Scientist: The target is an unannotated protein from a freshwater metagenome, possibly just one domain of it: MLRKGEVVFSGPIEELLFAQKPTIIVKTEVLADLEKIVAIAQAAGHPAVIRHEEAHIEGPHEWASTLNRSAFEAGIVLSQLNPTMPNLEETFFEMTGAR

The starting nanobody, numbered sequentially along its chain, is: QVQLQESGGGLVQPGGSLRLSCAASGLISRISVMSWYRQAPGKERELVATTGSDPSRTQYADSVKGRFTISRDNAKNTVSLQMNSLKPEDTAVYYCNLWQVLYDEPHDYWGQGTQVTVSS

Backbone model:
């Protein structure tokens, strides 16, 4: 059990949570369709990168349903659609440099 | 409304090279995907190479990696496919494809195709 308060982060916990960037992780059945997913996201104003056969899209998790609909209408089959956000412990380690 | 015009196809000996070009005219988003596909007789159309919104990001079919290079010139709205070390199995009609989102709708455009024949 980790003791609360032994962290190197000096700010309030709420500021740590507000620093999080909601992310939507996407895989497509056809790998080349990942570029189309990135194009859809970028056209909607959402930053997106491809990392190792996954699209990582920065945007609110509720946008996942819009993305899913857009992909369907474009004939793109998604094999994964995963709204994610770093948990508090992971966000804390990333901001403080702790491993 | 977008029109795609391919050029550069032809007959070449094994080991030779060809450069395909595709000019796009009309309203072209910078946030778009341009690709080359090919279709050999009796086979389904298959992806050869793709370049996305970031032109440094490219993908290739395994069968052409190291031999083919896709490049994109956004100022001229063209995409090219440099094909080196050509083999008889590369014989096909090659199609240019543009995929883009305009006014919140996806649009998919195809050229008429250009024949590449690799024959000994």
């Amino acid at each position: 059990m980790l003791r609360k308060g032994e962290v190197v982060f000096s700010g309030p916990i709420e500021e740590l949570l507000f620093a999080q960037k909601p992310t939507i992780i996407v895989k497509t059945e056809v790998l080349a369709d990942l570029e189309k997913i990135v194009a859809i996201a970028q056209a909607a104003g959402h930053p997106a990168v491809i990392r190792h056969e996954e699209a990582h899209i920065e945007g609110p998790h509720e946008w996942a349903s819009t993305l899913n609909r857009s992909a369907f209408e474009a004939g793109i089959v998604l094999s994964q659609l995963n709204p994610t956000m770093p948990n508090l412990e992971e966000t804390f380690f990333e901001m403080t440099g702790a491993r | 409304q977008v029109q795609l015009q391919e050029s550069g196809g032809g007959l070449v000996q094994p080991g030779g090279s060809l450069r395909l070009s595709c000019a796009a005219s009309g309203l072209i988003s910078r946030i778009s995907v341009m690709s080359w596909y090919r279709q050999a007789p009796g086979k389904e159309r298959e992806l050869v190479a793709t370049t996305g919104s970031d032109p440094s990001r490219t993908q290739y079919a395994d069968s052409v990696k190291g031999r083919f290079t896709i490049s994109r010139d956004n100022a001229k709205n063209t995409v090219s496919l440099q094909m080196n070390s050509l083999k008889p199995e590369d014989t096909a009609v090659y199609y240019c494809n543009l995929w883009q989102v305009l006014y919140d709708e996806p649009h998919d455009y195809w050229g008429q195709g250009t024949q590449v024949t690799v024959s000994s």

Colleague: Every structure and outcome here is a computed prediction, with no laboratory measurement behind it.

Scientist: What happens with G52P in CDR2 and W99Y in CDR3?

Colleague: The pair ranks far worse than the start, which remains the reference, our best design so far. Trp99 lies against the target's Lys36 and Ile40, and Gly52 grazes its Glu35, but the variant has no reliable placement. Either a stiffened loop or a poorly accommodated hydroxyl could be responsible.

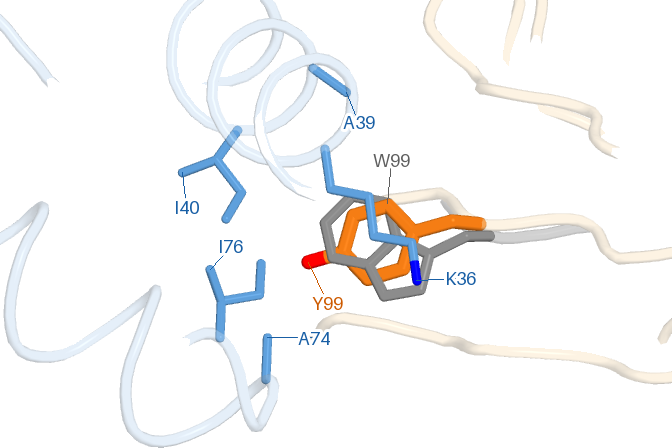
W99Y near the target's Lys36 and Ile40, with the old side chain gray, the new one orange and target residues blue. In every panel, a dashed line is a polar contact in that particular model; the text follows the consensus of the predictions, so the two can differ.

Scientist: And I31M in CDR1 with W99Q?

Colleague: They underperform badly in silico. Ile31 covers the target's Ala39, Gln42 and Ala43, and after both substitutions the binding mode is uncertain. Glutamine probably replaces tryptophan's broad nonpolar face poorly, though methionine may share the blame.

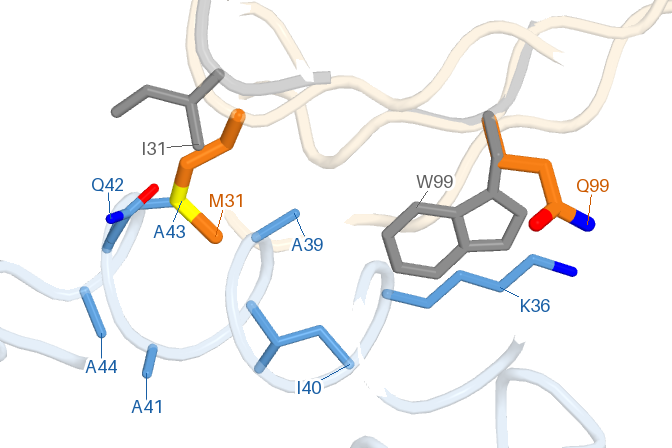
I31M and W99Q overlaid on the earlier pose, near the target's Lys36, Ile40 and Gln42.

Scientist: What about I31D with W99R?

Colleague: That is strongly disfavored by the calculation, again without a dependable pose. Both residues become charged where they touched largely nonpolar surface, and Arg99 might also repel the target's Lys36.

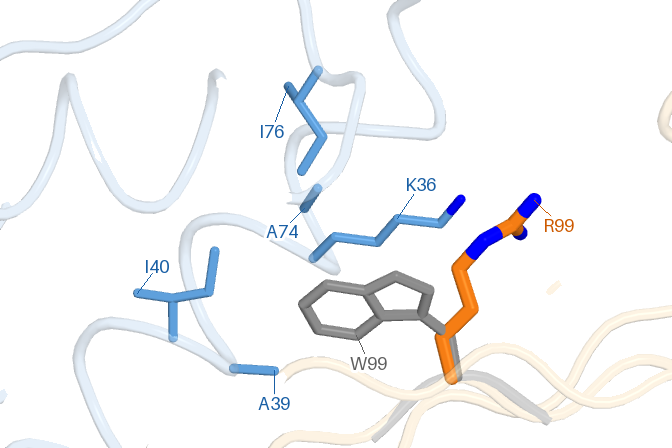
W99R overlaid on the earlier pose, by the target's Lys36 and Ile40.

Scientist: How does S53T in CDR2 fare?

Colleague: It ranks worse. Ser53 only brushes the target's Ala39 and Gln42, yet threonine leaves the docking uncertain. Such light contacts don't explain the result.

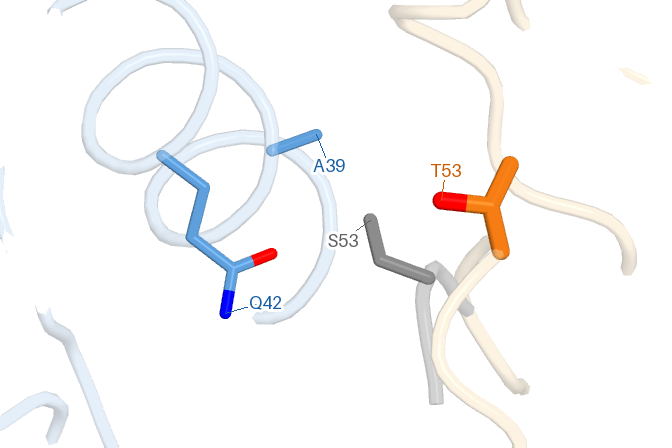
S53T beside the target's Ala39 and Gln42.

Scientist: What do W99F and E105R do in CDR3?

Colleague: Together they are far superior by the score and become the reference. Phe99 keeps the target's Lys36 and Ile40 and adds Ala39 and Ala74, so the smaller ring seems to nestle better between the helices. Glu105 had no lasting partner, whereas Arg105 forms a salt bridge with the target's Glu73.

The binder's Pro106 also reaches Glu73, and its Gln59 hydrogen-bonds to the backbone of the target's Ala32, although Ile31 loses Ala43. The credit can't be divided between the two substitutions.

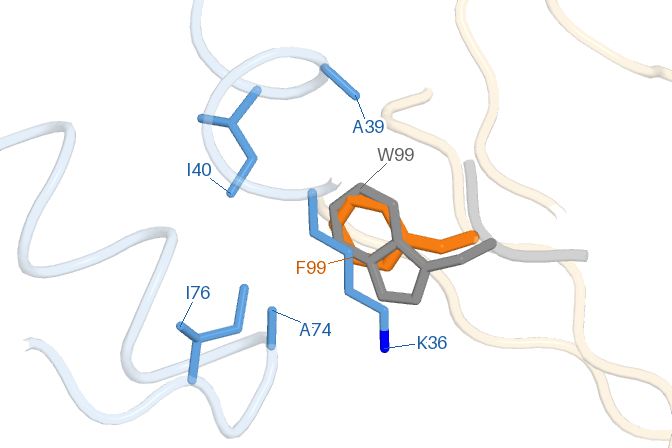
W99F among the target's Lys36, Ala39, Ile40 and Ala74.

Scientist: From there, what about R57H in CDR2 with V101T in CDR3?

Colleague: They are expected to hurt a great deal. Arg57 touches the target's Ile50 and forms a salt bridge with its Glu35, which the shorter, mostly neutral histidine scarcely reaches. Val101 contacts the target's Ile40 and Ala43, while the more polar threonine keeps only Ala43. Either loss could matter.

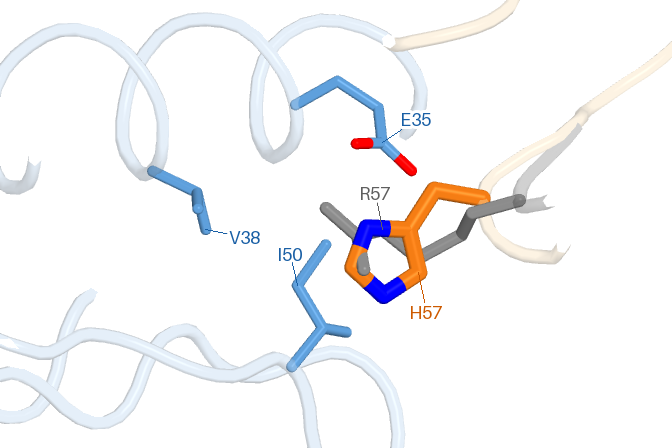
R57H near the target's Glu35, Val38 and Ile50.

Scientist: What does F99E do alone?

Colleague: It ranks far worse, and no trustworthy pose emerges. Glutamate might seem a partner for the target's Lys36, but the ring it replaces also covers Ala39, Ile40 and Ala74. Burying a charge there is probably too costly.

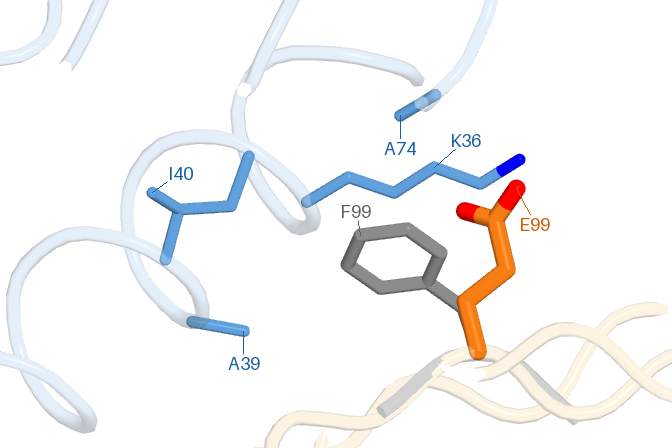
F99E overlaid on the earlier pose, among the target's Lys36, Ala39, Ile40 and Ala74.

Scientist: And F99L together with G52D?

Colleague: The calculation heavily disfavors them. Leu99 retains the target's Lys36 and Ile40 but misses Ala39 and Ala74, suggesting it fills the site less well than phenylalanine. Asp52 brings a negative charge close to the target's Glu35, where glycine had none. Despite new contacts from Ile31 and Pro106, the binder also loses the Gln59 hydrogen bond.

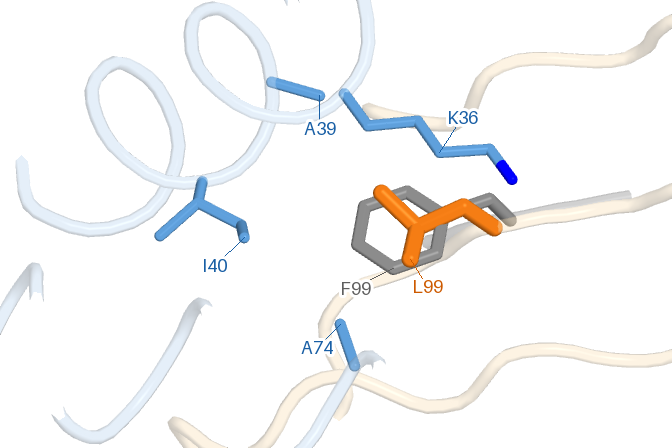
F99L with the target's Lys36, Ala39, Ile40 and Ala74.

Scientist: How about G52L with V101N?

Colleague: That variant is much inferior by the score. Leu52 skims the target's Glu35, Val38, Ala39 and Gln42 without settling against any, so its bulk seems to buy little. Polar Asn101 keeps the target's Ile40 but gives up Ala43, and the Gln59 hydrogen bond disappears.

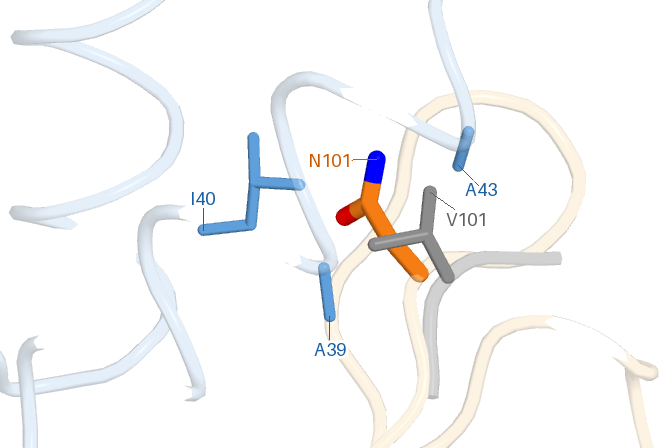
V101N beside the target's Ala39, Ile40 and Ala43.

Scientist: What if V101L comes with the reversal R105E?

Colleague: It underperforms by a wide margin in silico. Glu105 loses the salt bridge to the target's Glu73, Leu101 touches Ile40 but no longer Ala43, and the whole pose moves. This fits a useful role for Arg105, without isolating it.

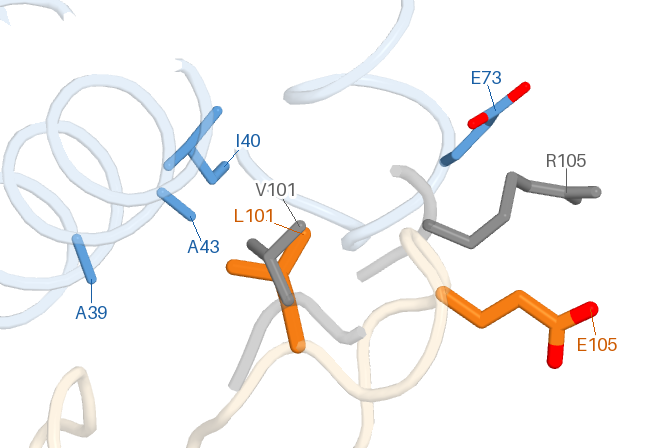
V101L and R105E with the target's Ile40, Ala43 and Glu73.

Scientist: And V101E by itself?

Colleague: It ranks worse. Glutamate preserves the contacts with the target's Ile40 and Ala43 and even adds a hydrogen bond to Ser70. That bond presumably doesn't repay the cost of drawing a charge out of water onto a nonpolar patch.

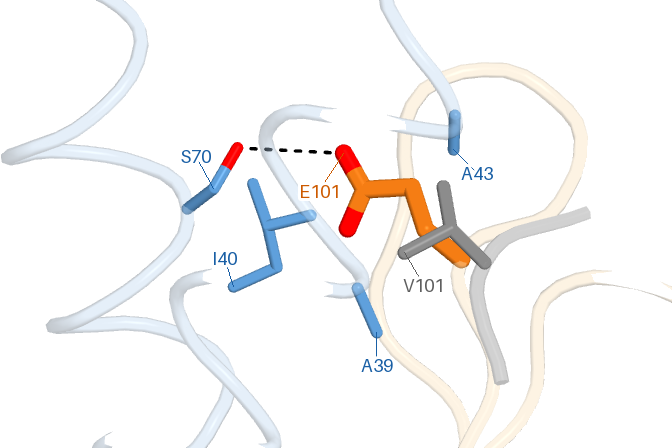
V101E near the target's Ile40, Ala43 and Ser70.

Scientist: What comes of V33S in CDR1 and N97G in CDR3?

Colleague: These are expected to hurt considerably. Val33 rests against the target's Glu35 and Lys36, and serine keeps only Glu35. Gly97 also drops asparagine's faint contact with Lys36. The binder's Tyr37 and Gly52 gain contacts while the Gln59 hydrogen bond goes, so smaller side chains may let the interface rearrange unhelpfully.

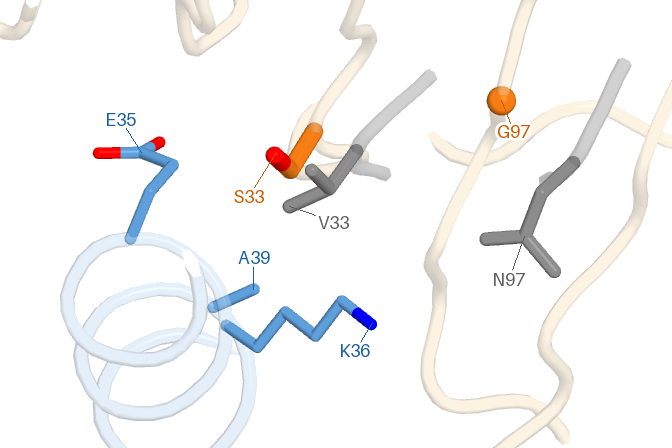
V33S and N97G with the target's Glu35, Lys36 and Ala39.

Scientist: How does I31Y do?

Colleague: It outperforms the reference in silico and takes its place. Isoleucine was touching the target's Ala39 and Gln42, and tyrosine touches Gln42 and Ala43 instead. The ring may cover that stretch of helix better, though the exchange of contacts alone doesn't establish why.

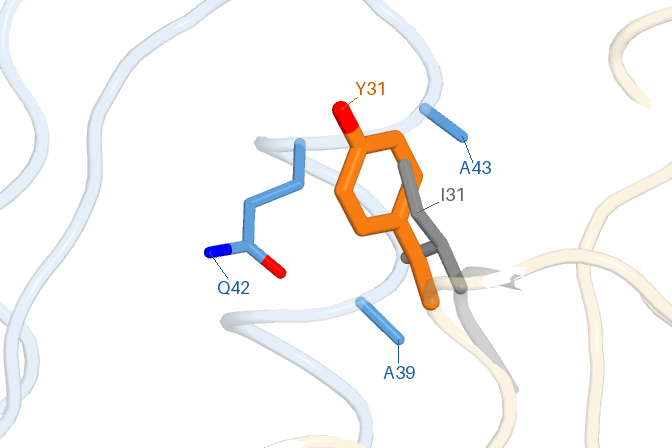
I31Y against the target's Ala39, Gln42 and Ala43.

Scientist: What about R57F with D108G in CDR3?

Colleague: They are disfavored by the calculation. Phe57 spreads over the target's Glu35, Val38, Val49 and Ile50, but cannot form arginine's salt bridge. Gly108 loses aspartate's slight contact with the target's Lys36. Wider nonpolar contact apparently fails to make up for removing these charges.

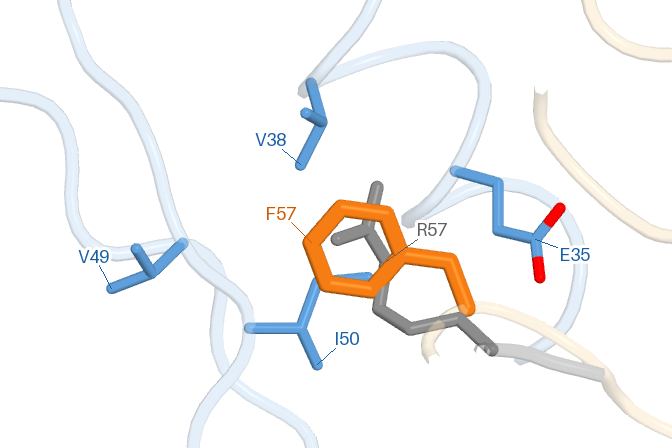
R57F with the target's Glu35, Val38, Val49 and Ile50.

Scientist: And R57M with R105K?

Colleague: The pair ranks worse. Met57 reaches only the target's Val38, and Lys105, although still positive, makes no persistent contact, so the bridges to Glu35 and Glu73 both vanish. The binder's Thr50 and Thr58 gain hydrogen bonds to Glu35, which seem insufficient compensation.

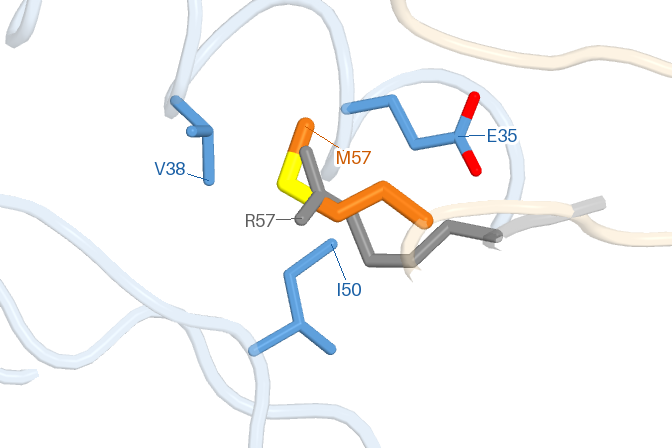
R57M near the target's Glu35, Val38 and Ile50.

Scientist: What does P55G do in CDR2?

Colleague: It scores about level, so the reference keeps Pro55. Neither residue stays in contact with the target, and the added flexibility appears to matter little.

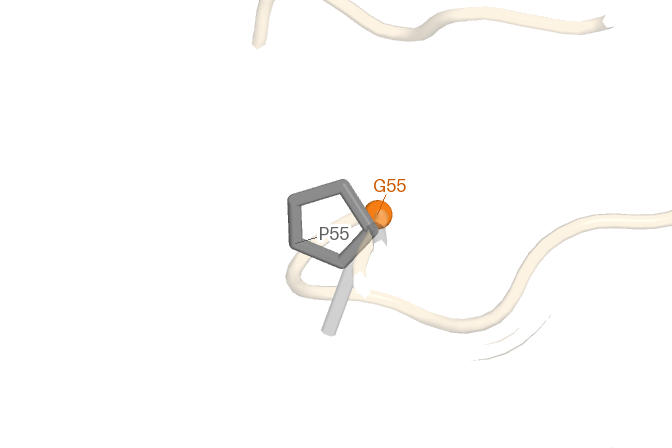
P55G, with no target residue close enough to be drawn.

Scientist: How about R57L with P106S in CDR3?

Colleague: The result is inferior by the score. Leu57 trades the target's Glu35 and Ile50 for Val38. Pro106 sat against the target's Glu73 and Ala74, which serine merely grazes. The neighboring Arg105 loses its salt bridge too, perhaps because proline was holding the loop in shape.

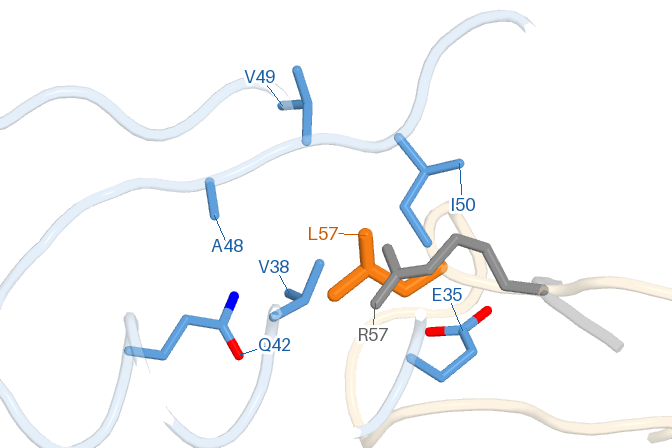
R57L with the target's Glu35, Val38 and Ile50.

Scientist: What about T50I in CDR2 with L102E in CDR3?

Colleague: They are favored by the calculation and form the new reference. The binder's Ile50 touches the target's Ala32, as threonine did, and may suit that methyl group better. Position 102 has no stable contact before or after, but the binder's Asp108 gains a salt bridge with the target's Lys36. The benefit could be indirect, and neither substitution is isolated.

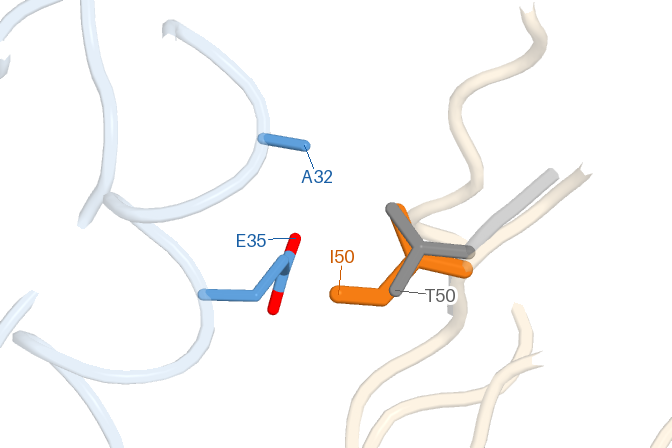
T50I beside the target's Ala32 and Glu35.

Scientist: And F99R?

Colleague: It ranks far worse, leaving the reference unchanged and the variant without a credible pose. Arginine removes the ring from the target's Ala39, Ile40 and Ala74 and would put a positive charge near Lys36. With glutamate also disfavored, this site seems to reject either charge.

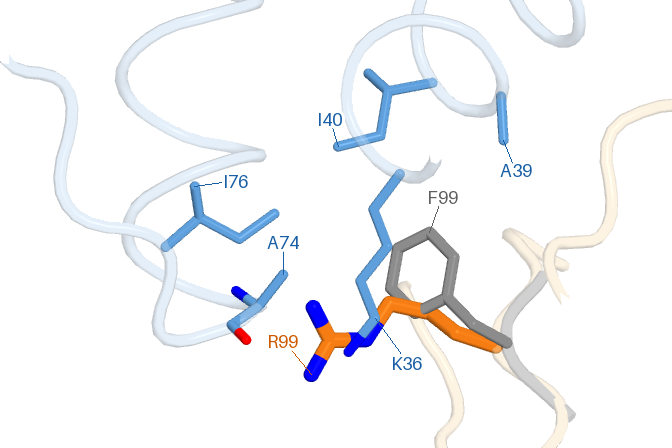
F99R overlaid on the earlier pose, among the target's Lys36, Ala39, Ile40 and Ala74.

Scientist: Which design is best overall?

Colleague: The one carrying I31Y, T50I, W99F, L102E and E105R. It ranks far better than the start and has a confidently predicted interface: QVQLQESGGGLVQPGGSLRLSCAASGLISRYSVMSWYRQAPGKERELVAITGSDPSRTQYADSVKGRFTISRDNAKNTVSLQMNSLKPEDTAVYYCNLFQVEYDRPHDYWGQGTQVTVSS

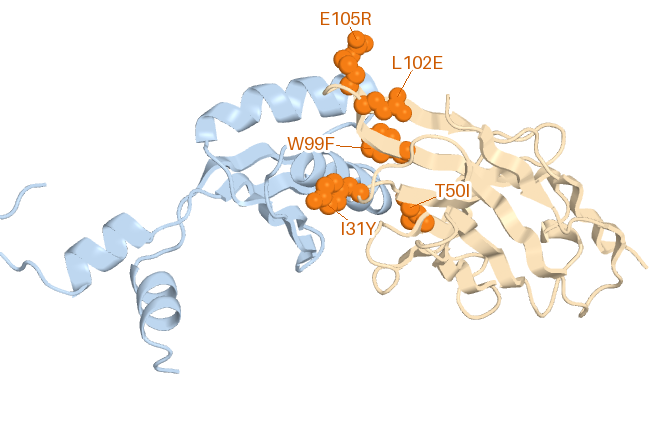
The final complex, with the target pale blue, the binder pale orange and side chains that differ from the start as orange spheres.

Scientist: So what does this target want from a binder?

Colleague: The predictions favor a nonpolar center with phenylalanine at binder position 99, against the target's Lys36, Ala39, Ile40 and Ala74, and a compact valine at 101 over Ile40 and Ala43. Beside them, the binder's Tyr31 covers Gln42 and Ala43, Val33 meets Glu35, and Ile50 and Gln59 hold Ala32.

Around that center they favor complementary charges: the binder's Arg57 with the target's Glu35, Arg105 with Glu73, and Asp108 with Lys36, with Pro106 resting against Glu73 and Ala74.

They argue against charge at 99, glutamate at 101 and threonine at 53. Replacing either arginine, Gly52 or Pro106 also looks unpromising, though that evidence comes only from paired substitutions.